Designing a minibinder for ribosomal protein bL21

A surface that mixes oily and polar side chains poses a chemical problem: a binder has to cover the first kind without leaving the second stranded, cut off from water and lacking a partner. The site here is such a surface, made of strands and loops on large ribosomal subunit protein bL21 from the Microgenomates group.

The target sequence is: MKYAVMAISGSQYLVEESKQYTVDRLKAKEGDKLNSNQVLLIVDDKSVKIGQPLVKDAKIEYKVIKHYKGKKLRVFTYKAKSRYRRRIGFRPYLTDIQILKISTATKAKK

The starting design, a helical minibinder of 69 residues, is: EDELLRQIRNLIRILRIVSRYARDPRAKEVIELLKEEIRETIKKYAAKYGKDAAKRLERMFEEVLAAIQ

Backbone model:
């Protein structure tokens, strides 16, 4: 079984091949296939490659599925006089991606 | 900065990230591998720089483990 930790859109995600994940909005177009070298960890059944800080010559191929606005996030406030603070409830911009392939240094020379 | 110390800090950073997924059985396996690698690297640091430096790193590691529980 193969997993990776990747950095994308300012966060880190534990991902595996063929699965979908929701991340903060990406600039790429829906349907685009992209590669990322922001790989912090790769685990294959027989090996673990730990990044220092990134795993050398590693890549993750992924496809952009869709962009959308998420549901409104609630921000707790009971003081009405901080009105712009009350207005920081907003809908995040999100992107769904599908992980296509996780490659290691022995298979993904750069 | 020292190569072993940089490696220890890097491993701890990755451990903190993976620990956010501790309910996933796949992540539990990785967490244990990361813990063992950190212990081994601290052991190498002790061999190179002495037991006092390693004790400080061991205590820091214990604090990290408590924080991610």
């Amino acid at each position: 079984m193969k997993y990776a930790v990747m950095a994308i859109s300012g966060s880190q995600y534990l991902v595996e091949e063929s699965k979908q994940y929701t991340v903060d909005r990406l600039k790429a177009k829906e349907g685009d296939k992209l590669n990322s070298n922001q790989v912090l960890l790769i685990v294959d059944d027989k090996s673990v490659k730990i990044g220092q800080p990134l795993v050398k010559d590693a890549k993750i191929e992924y496809k952009v599925i869709k962009h959308y606005k998420g549901k409104k996030l609630r921000v707790f406030t009971y003081k009405a006089k901080s009105r712009y603070r009350r207005r920081i409830g907003f809908r995040p911009y999100l992107t769904d991606i599908q992980i296509l392939k996780i490659s290691t240094a022995t298979k993904a020379k750069k | 900065e020292d190569e072993l110390l940089r490696q220890i800090r890097n491993l701890i950073r990755i451990l903190r990230i993976v620990s956010r997924y501790a309910r996933d059985p796949r992540a539990k396996e990785v967490i244990e591998l990361l813990k063992e690698e950190i212990r081994e690297t601290i052991k190498k640091y002790a061999a190179k720089y002495g037991k006092d430096a390693a004790k400080r790193l061991e205590r820091m590691f214990e604090e990290v483990l408590a924080a991610i529980q």

All structures and binding effects here come from a computer model, not from measurement. Each trial makes one or more substitutions in the baseline, the best design so far, and is compared with it.

Trial 1 changes binder Arg13 to Leu in the first helix and Arg26 to Glu in the following loop, and predicted affinity decreases. The binder becomes more negative, but neither it nor the starting design can be placed reliably on the target, so no contact explains the drop.

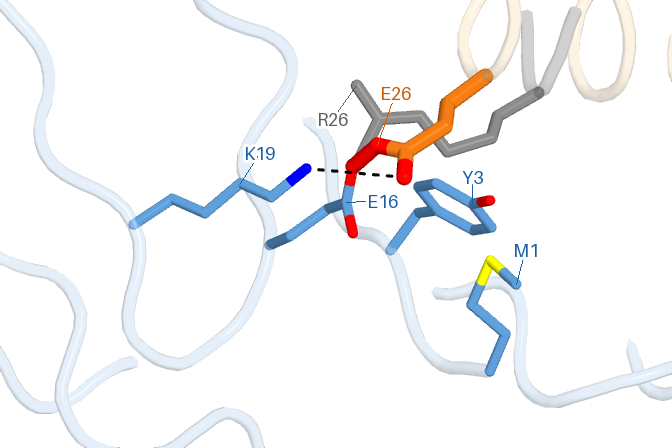
Arg26 to Glu with target Met1, Tyr3, Glu16 and Lys19, showing the old side chain in gray, the new one in orange and target residues in blue. Each close-up shows one of several predicted models, with close polar atoms joined by dashes; the text follows the consensus of the predictions, so the two can differ.

Trial 2, Arg20 to Gln in the first helix, leaves predicted affinity about the same. Removing this charge gives no settled placement to interpret.

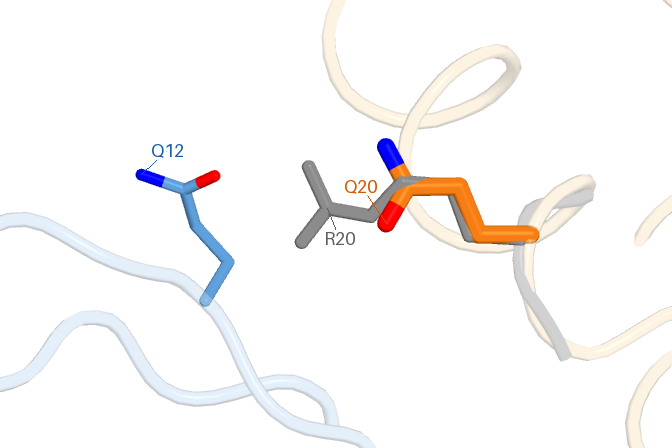
Arg20 to Gln, with target Gln12.

Trial 3 takes the neighboring Tyr21 to Phe, and the calculation is essentially indifferent. The ring loses its hydroxyl, and the binder's position remains uncertain.

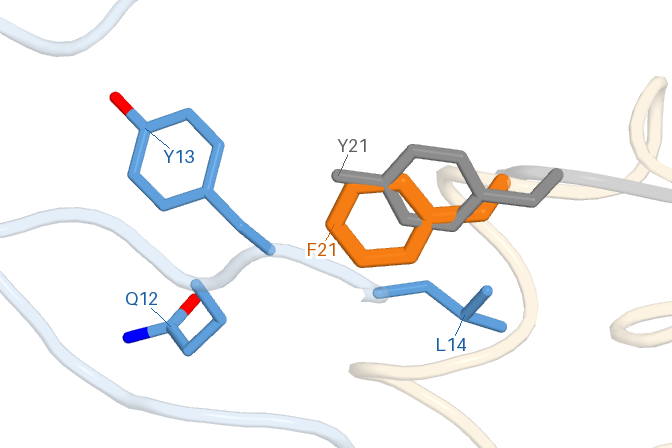
Tyr21 to Phe, with target Gln12, Tyr13 and Leu14.

Trial 4 pairs Leu11 to Phe with Arg13 to Ala, and predicted affinity holds roughly level. Enlarging one side chain and trimming another yields no dependable contacts, so the starting design is still the baseline.

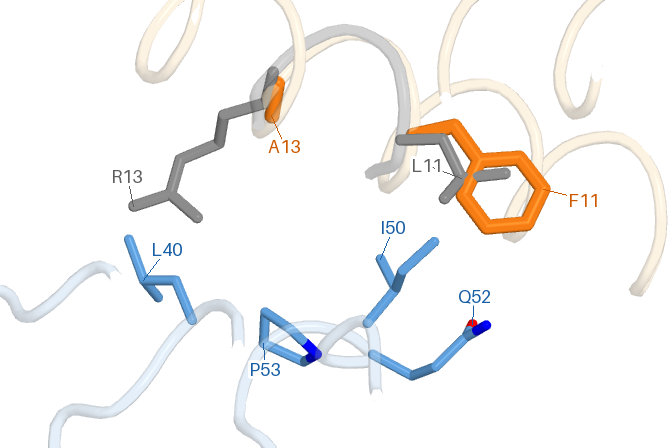
Leu11 to Phe and Arg13 to Ala, with target Leu40, Ile50, Gln52 and Pro53.

Trial 5 changes Gln7 to Tyr, early in the first helix, and predicted affinity increases. The binder now has a defined placement, with Tyr7 resting against Gln52 in a target loop. A broad, rigid ring probably offers a better packing surface than a flexible amide. This design becomes the baseline.

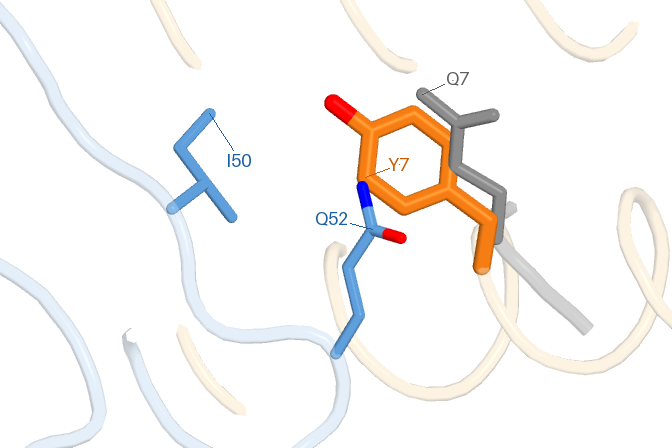
Gln7 to Tyr, with target Ile50 and Gln52.

Trial 6 combines Ile14 to Gln, Val18 to Tyr, Arg26 to His and Val30 to Tyr, and is strongly disfavored by the calculation. In the baseline, Ile14 lies against target Leu40 and Leu41, Val18 grazes target Val5 and Leu41, and Val30 in the second helix meets target Tyr3 and Val43. Arg26 forms a salt bridge with target Glu16. The variant has no reliable placement. Added polarity, crowding and the lost charge could each contribute.

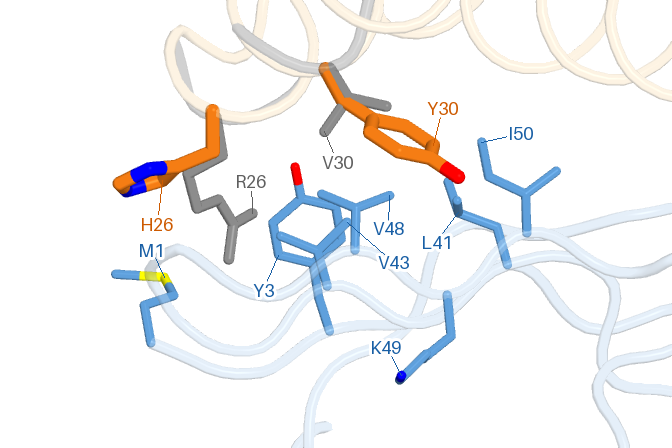
Arg26 to His and Val30 to Tyr, overlaid on the earlier design's pose, with target residues including Tyr3, Val43 and Val48.

Trial 7 makes Tyr7 to Gln, Leu11 to Val, Ile14 to Lys and Arg20 to His, and predicted affinity decreases. The baseline's Leu11 touches target Ile50, and its Arg20 hydrogen bonds to the backbone of target Gln12. The variant alters both, removes the ring at position 7 and puts a charge where Ile14 meets leucines. Its placement is uncertain, and no single substitution can be blamed.

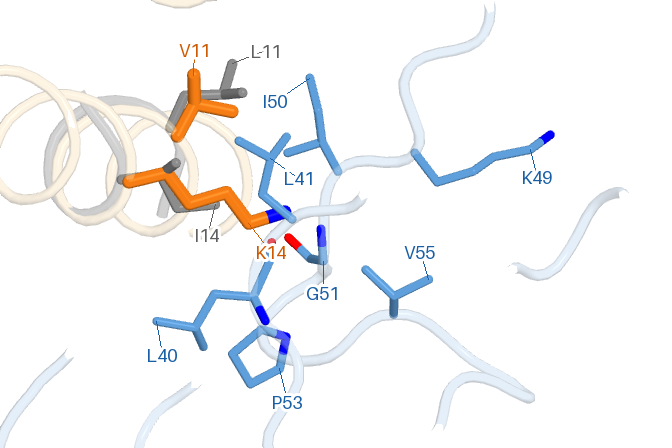
Ile14 to Lys and Leu11 to Val, overlaid on the earlier design's pose, with target residues including Leu40, Leu41 and Ile50.

Trial 8, Ile17 to Leu in the first helix, is disfavored by the calculation. Ile17 leans on target Gln12, whereas the Leu variant cannot be positioned with confidence. The two side chains differ only in branching, which suggests that shape matters here.

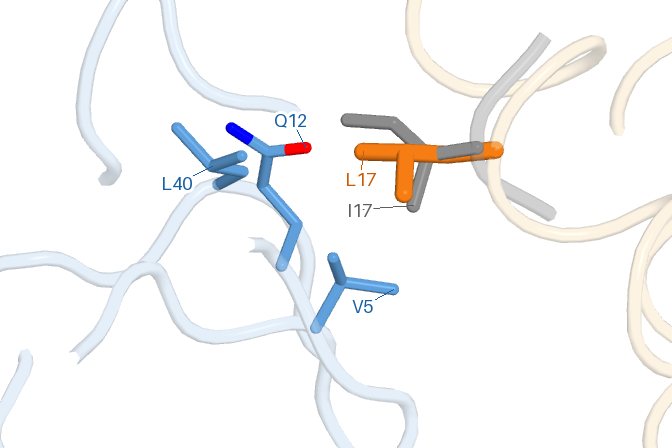
Ile17 to Leu, with target Val5, Gln12 and Leu40.

Trial 9 brings together Ile12 to Met, Arg13 to Asp, Ile17 to Leu and Tyr21 to Arg, and predicted affinity increases greatly. The binder shifts on the target. Position 12 has no consistent contact before or after. Where Arg13 lay against target Leu40, Asp13 just brushes target Gln12. Leu17 reaches target Val5 as well as Gln12, and Arg21 stays against target Leu14 but lacks the tyrosine's hydrogen bond to that residue's backbone.

Elsewhere, Ile14 gains contact with target Val5, Asp24 hydrogen bonds to target Tyr3, and Arg26 bonds to the backbone of target Asp44. In exchange, Asn10 lets go of target Gly51 and Pro53, and Leu11 leaves target Ile50. Since Leu17 alone was disfavored, its effect seems to depend on its companions or on the new placement. All four substitutions carry forward.

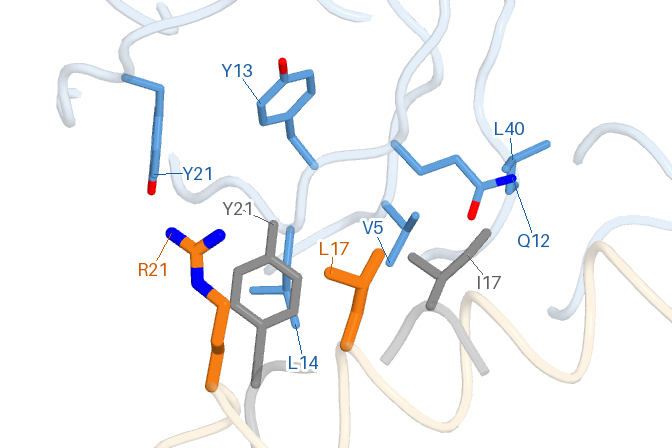
Tyr21 to Arg and Ile17 to Leu, with target residues including Val5, Gln12 and Leu14.

Trial 10, Ile14 to Thr, is favored by the calculation. Threonine gives up target Leu40, keeps contact with Val5 and Leu41, and adds a hydrogen bond to target Gln12. With both a methyl and a hydroxyl, it appears to suit this boundary between oily and polar surface. Thr14 joins the baseline.

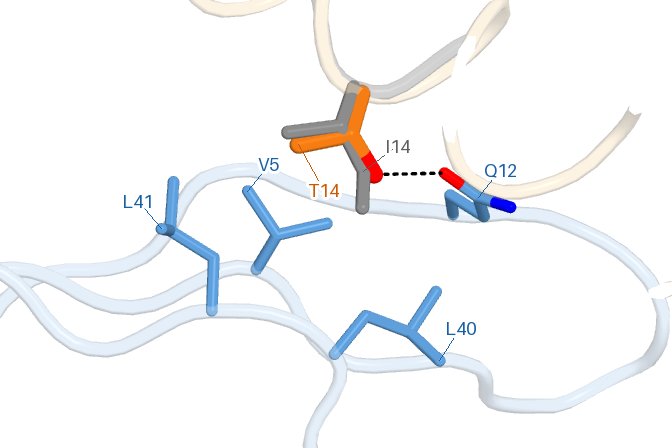
Ile14 to Thr, with target Val5, Gln12, Leu40 and Leu41.

Trial 11 changes Leu17 to Lys, and predicted affinity decreases sharply. Leucine covers target Val5 and Gln12, while lysine lies against target Leu14 instead. Its charged tip plausibly avoids burial near the valine. A new contact between Arg26 and target Ser47 does not compensate.

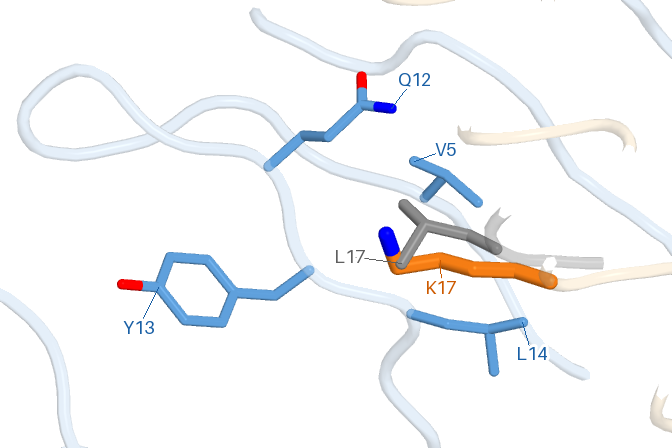
Leu17 to Lys, with target Val5, Gln12, Tyr13 and Leu14.

Trial 12 combines Thr14 to Leu, Arg21 to Val, Pro25 to Ile and Arg26 to Tyr, with a large decrease in predicted affinity. Position 14 loses its hydrogen bond to target Gln12. Position 21 loses the contact with target Tyr3 and salt bridge to target Glu16 that it makes in this baseline, and position 25 leaves target Met1. Tyr26 merely rests on target Asp45, where arginine bonded to the backbone of Asp44 and Asp45. The unchanged Tyr7 and Asp24 lose hydrogen bonds too, so the cost is probably shared.

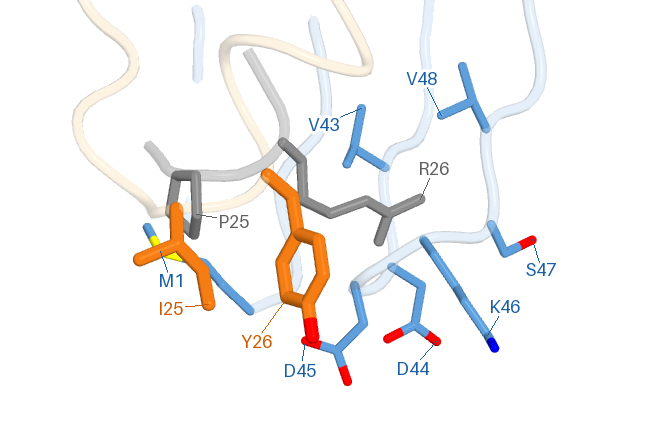
Arg26 to Tyr and Pro25 to Ile, with target residues including Met1, Asp44 and Asp45.

Trial 13, Leu17 to Thr, is heavily disfavored by the calculation. The shorter side chain only skims target Val5, Gln12 and Leu14, and Arg21 loses touch with target Tyr3. Taken with the lysine result, this suggests that position 17 needs nonpolar bulk in this placement.

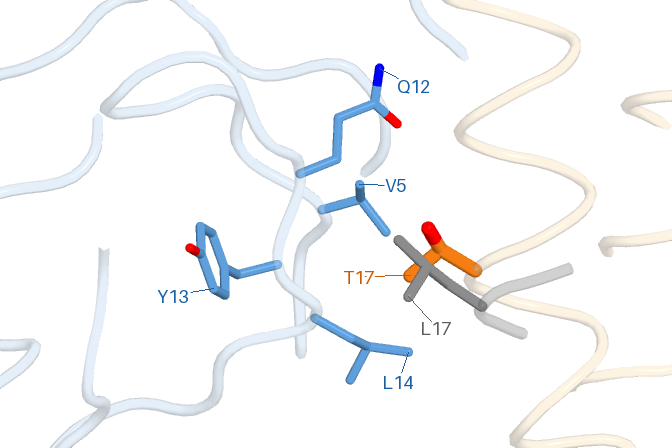
Leu17 to Thr, with target Val5, Gln12, Tyr13 and Leu14.

Trial 14 changes Ala66 to Arg in the third helix, and predicted affinity increases. Neither residue makes a persistent target contact. Meanwhile, Arg21 leaves target Tyr3 and Arg26 loses its bond to the backbone of target Asp45, so the contacts do not explain the gain. Arg66 is kept.

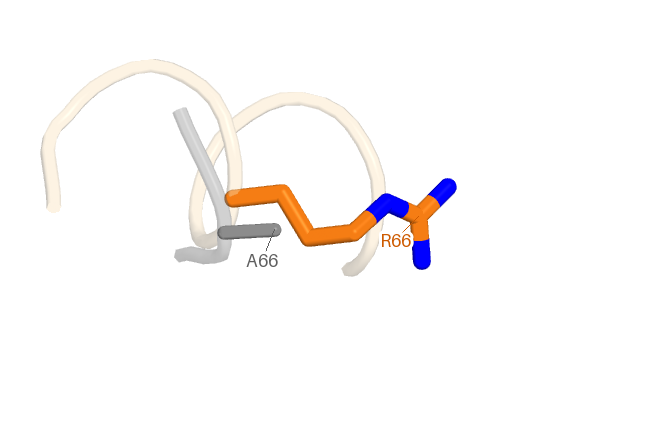
Ala66 to Arg, with no target residue close enough to draw.

Trial 15 pairs Asn10 to Ser in the first helix with Glu37 to Gln in the second, and the calculation favors the pair. Position 10 already bonds to target Gln12 through its backbone, and serine adds a bond from its side chain. Gln37 keeps the glutamate's hydrogen bond to target Gln52 without the charge, while Asp24 loses contact with target Met1. The extra bond is a plausible cause, but neither substitution is tested alone. Both enter the baseline.

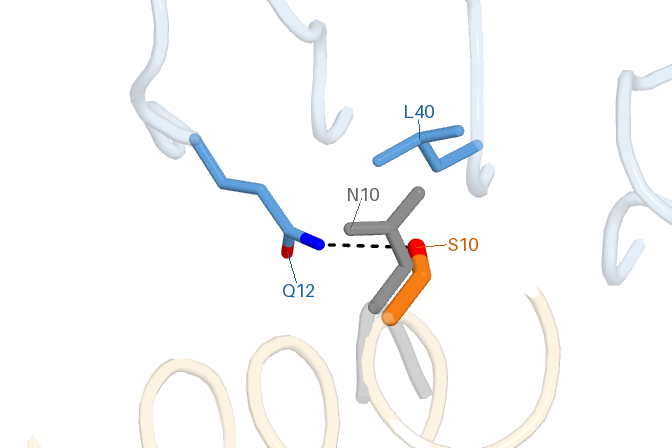
Asn10 to Ser, with target Gln12 and Leu40.

Trial 16 makes Tyr7 to Gln, Thr14 to Asp, Pro25 to Val and Leu33 to Ile, and predicted affinity decreases steeply. In the baseline, Tyr7 lies along target Gly51, Gln52 and Pro53 and bonds to the Gly51 backbone. Leu33 touches target Val48, and Pro25 has no regular partner. The variant cannot be placed reliably. Losing the ring and putting a charge where Thr14 meets target Val5 and Leu41 are likely contributors, though neither is isolated.

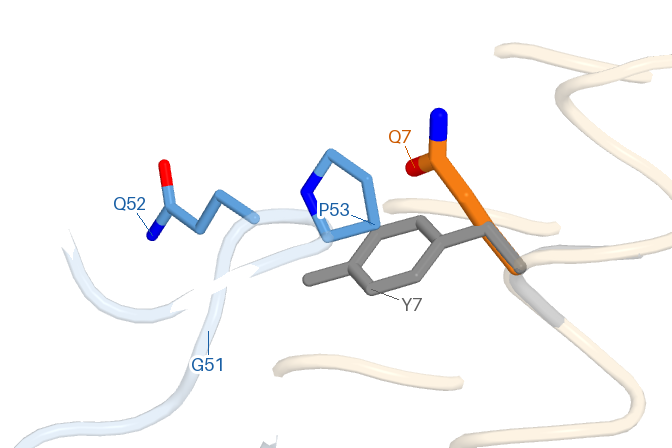
Tyr7 to Gln, overlaid on the earlier design's pose, with target Gly51, Gln52 and Pro53.

The best design overall is the one from trial 15, with a confidently modelled interface and far higher predicted affinity than the start. It carries Tyr7, Ser10, Met12, Asp13, Thr14, Leu17, Arg21, Gln37 and Arg66.

Its sequence is: EDELLRYIRSLMDTLRLVSRRARDPRAKEVIELLKEQIRETIKKYAAKYGKDAAKRLERMFEEVLRAIQ

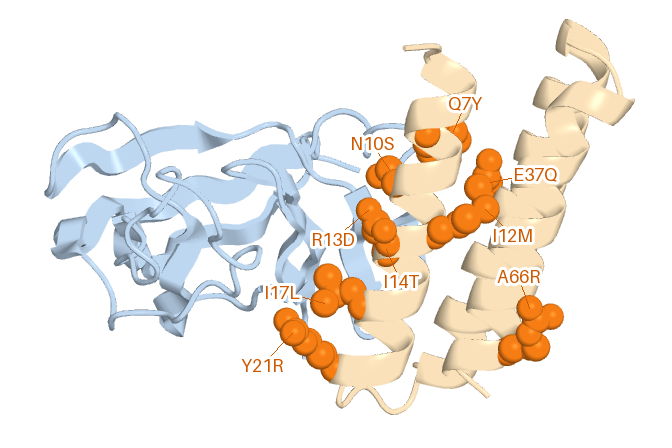
The final complex, with the target in pale blue, the binder in pale orange and side chains that differ from the start as orange spheres.

For this target, the predictions favor a first helix with tyrosine at position 7 against the target's Gly51 to Pro53 loop, and small hydroxyl side chains at position 14, and perhaps 10, bonding to target Gln12. Thr14 also covers target Val5 and Leu41. Position 17, which finally rests on target Gln12 and Tyr13, favors a sizeable nonpolar residue whose best shape may depend on its surroundings.

The remaining contacts are modelled but not tested singly. In the second helix, Val30, Leu33 and Leu34 cover the oily strip of target Leu41, Val43, Val48 and Ile50, and Gln37 bonds to target Gln52. The binder's loop supplies polar partners: Asp24 for target Tyr3, Arg26 for the backbone of target Asp44 and Ser47, and Arg23 for target Glu16, albeit near the like charge of target Lys19.

The calculations argue against lysine or threonine at position 17 and, less directly, against a charge at position 14, removing Tyr7 or replacing Arg26. They favor keeping the oily patches covered, with hydrogen bonds placed along their edges.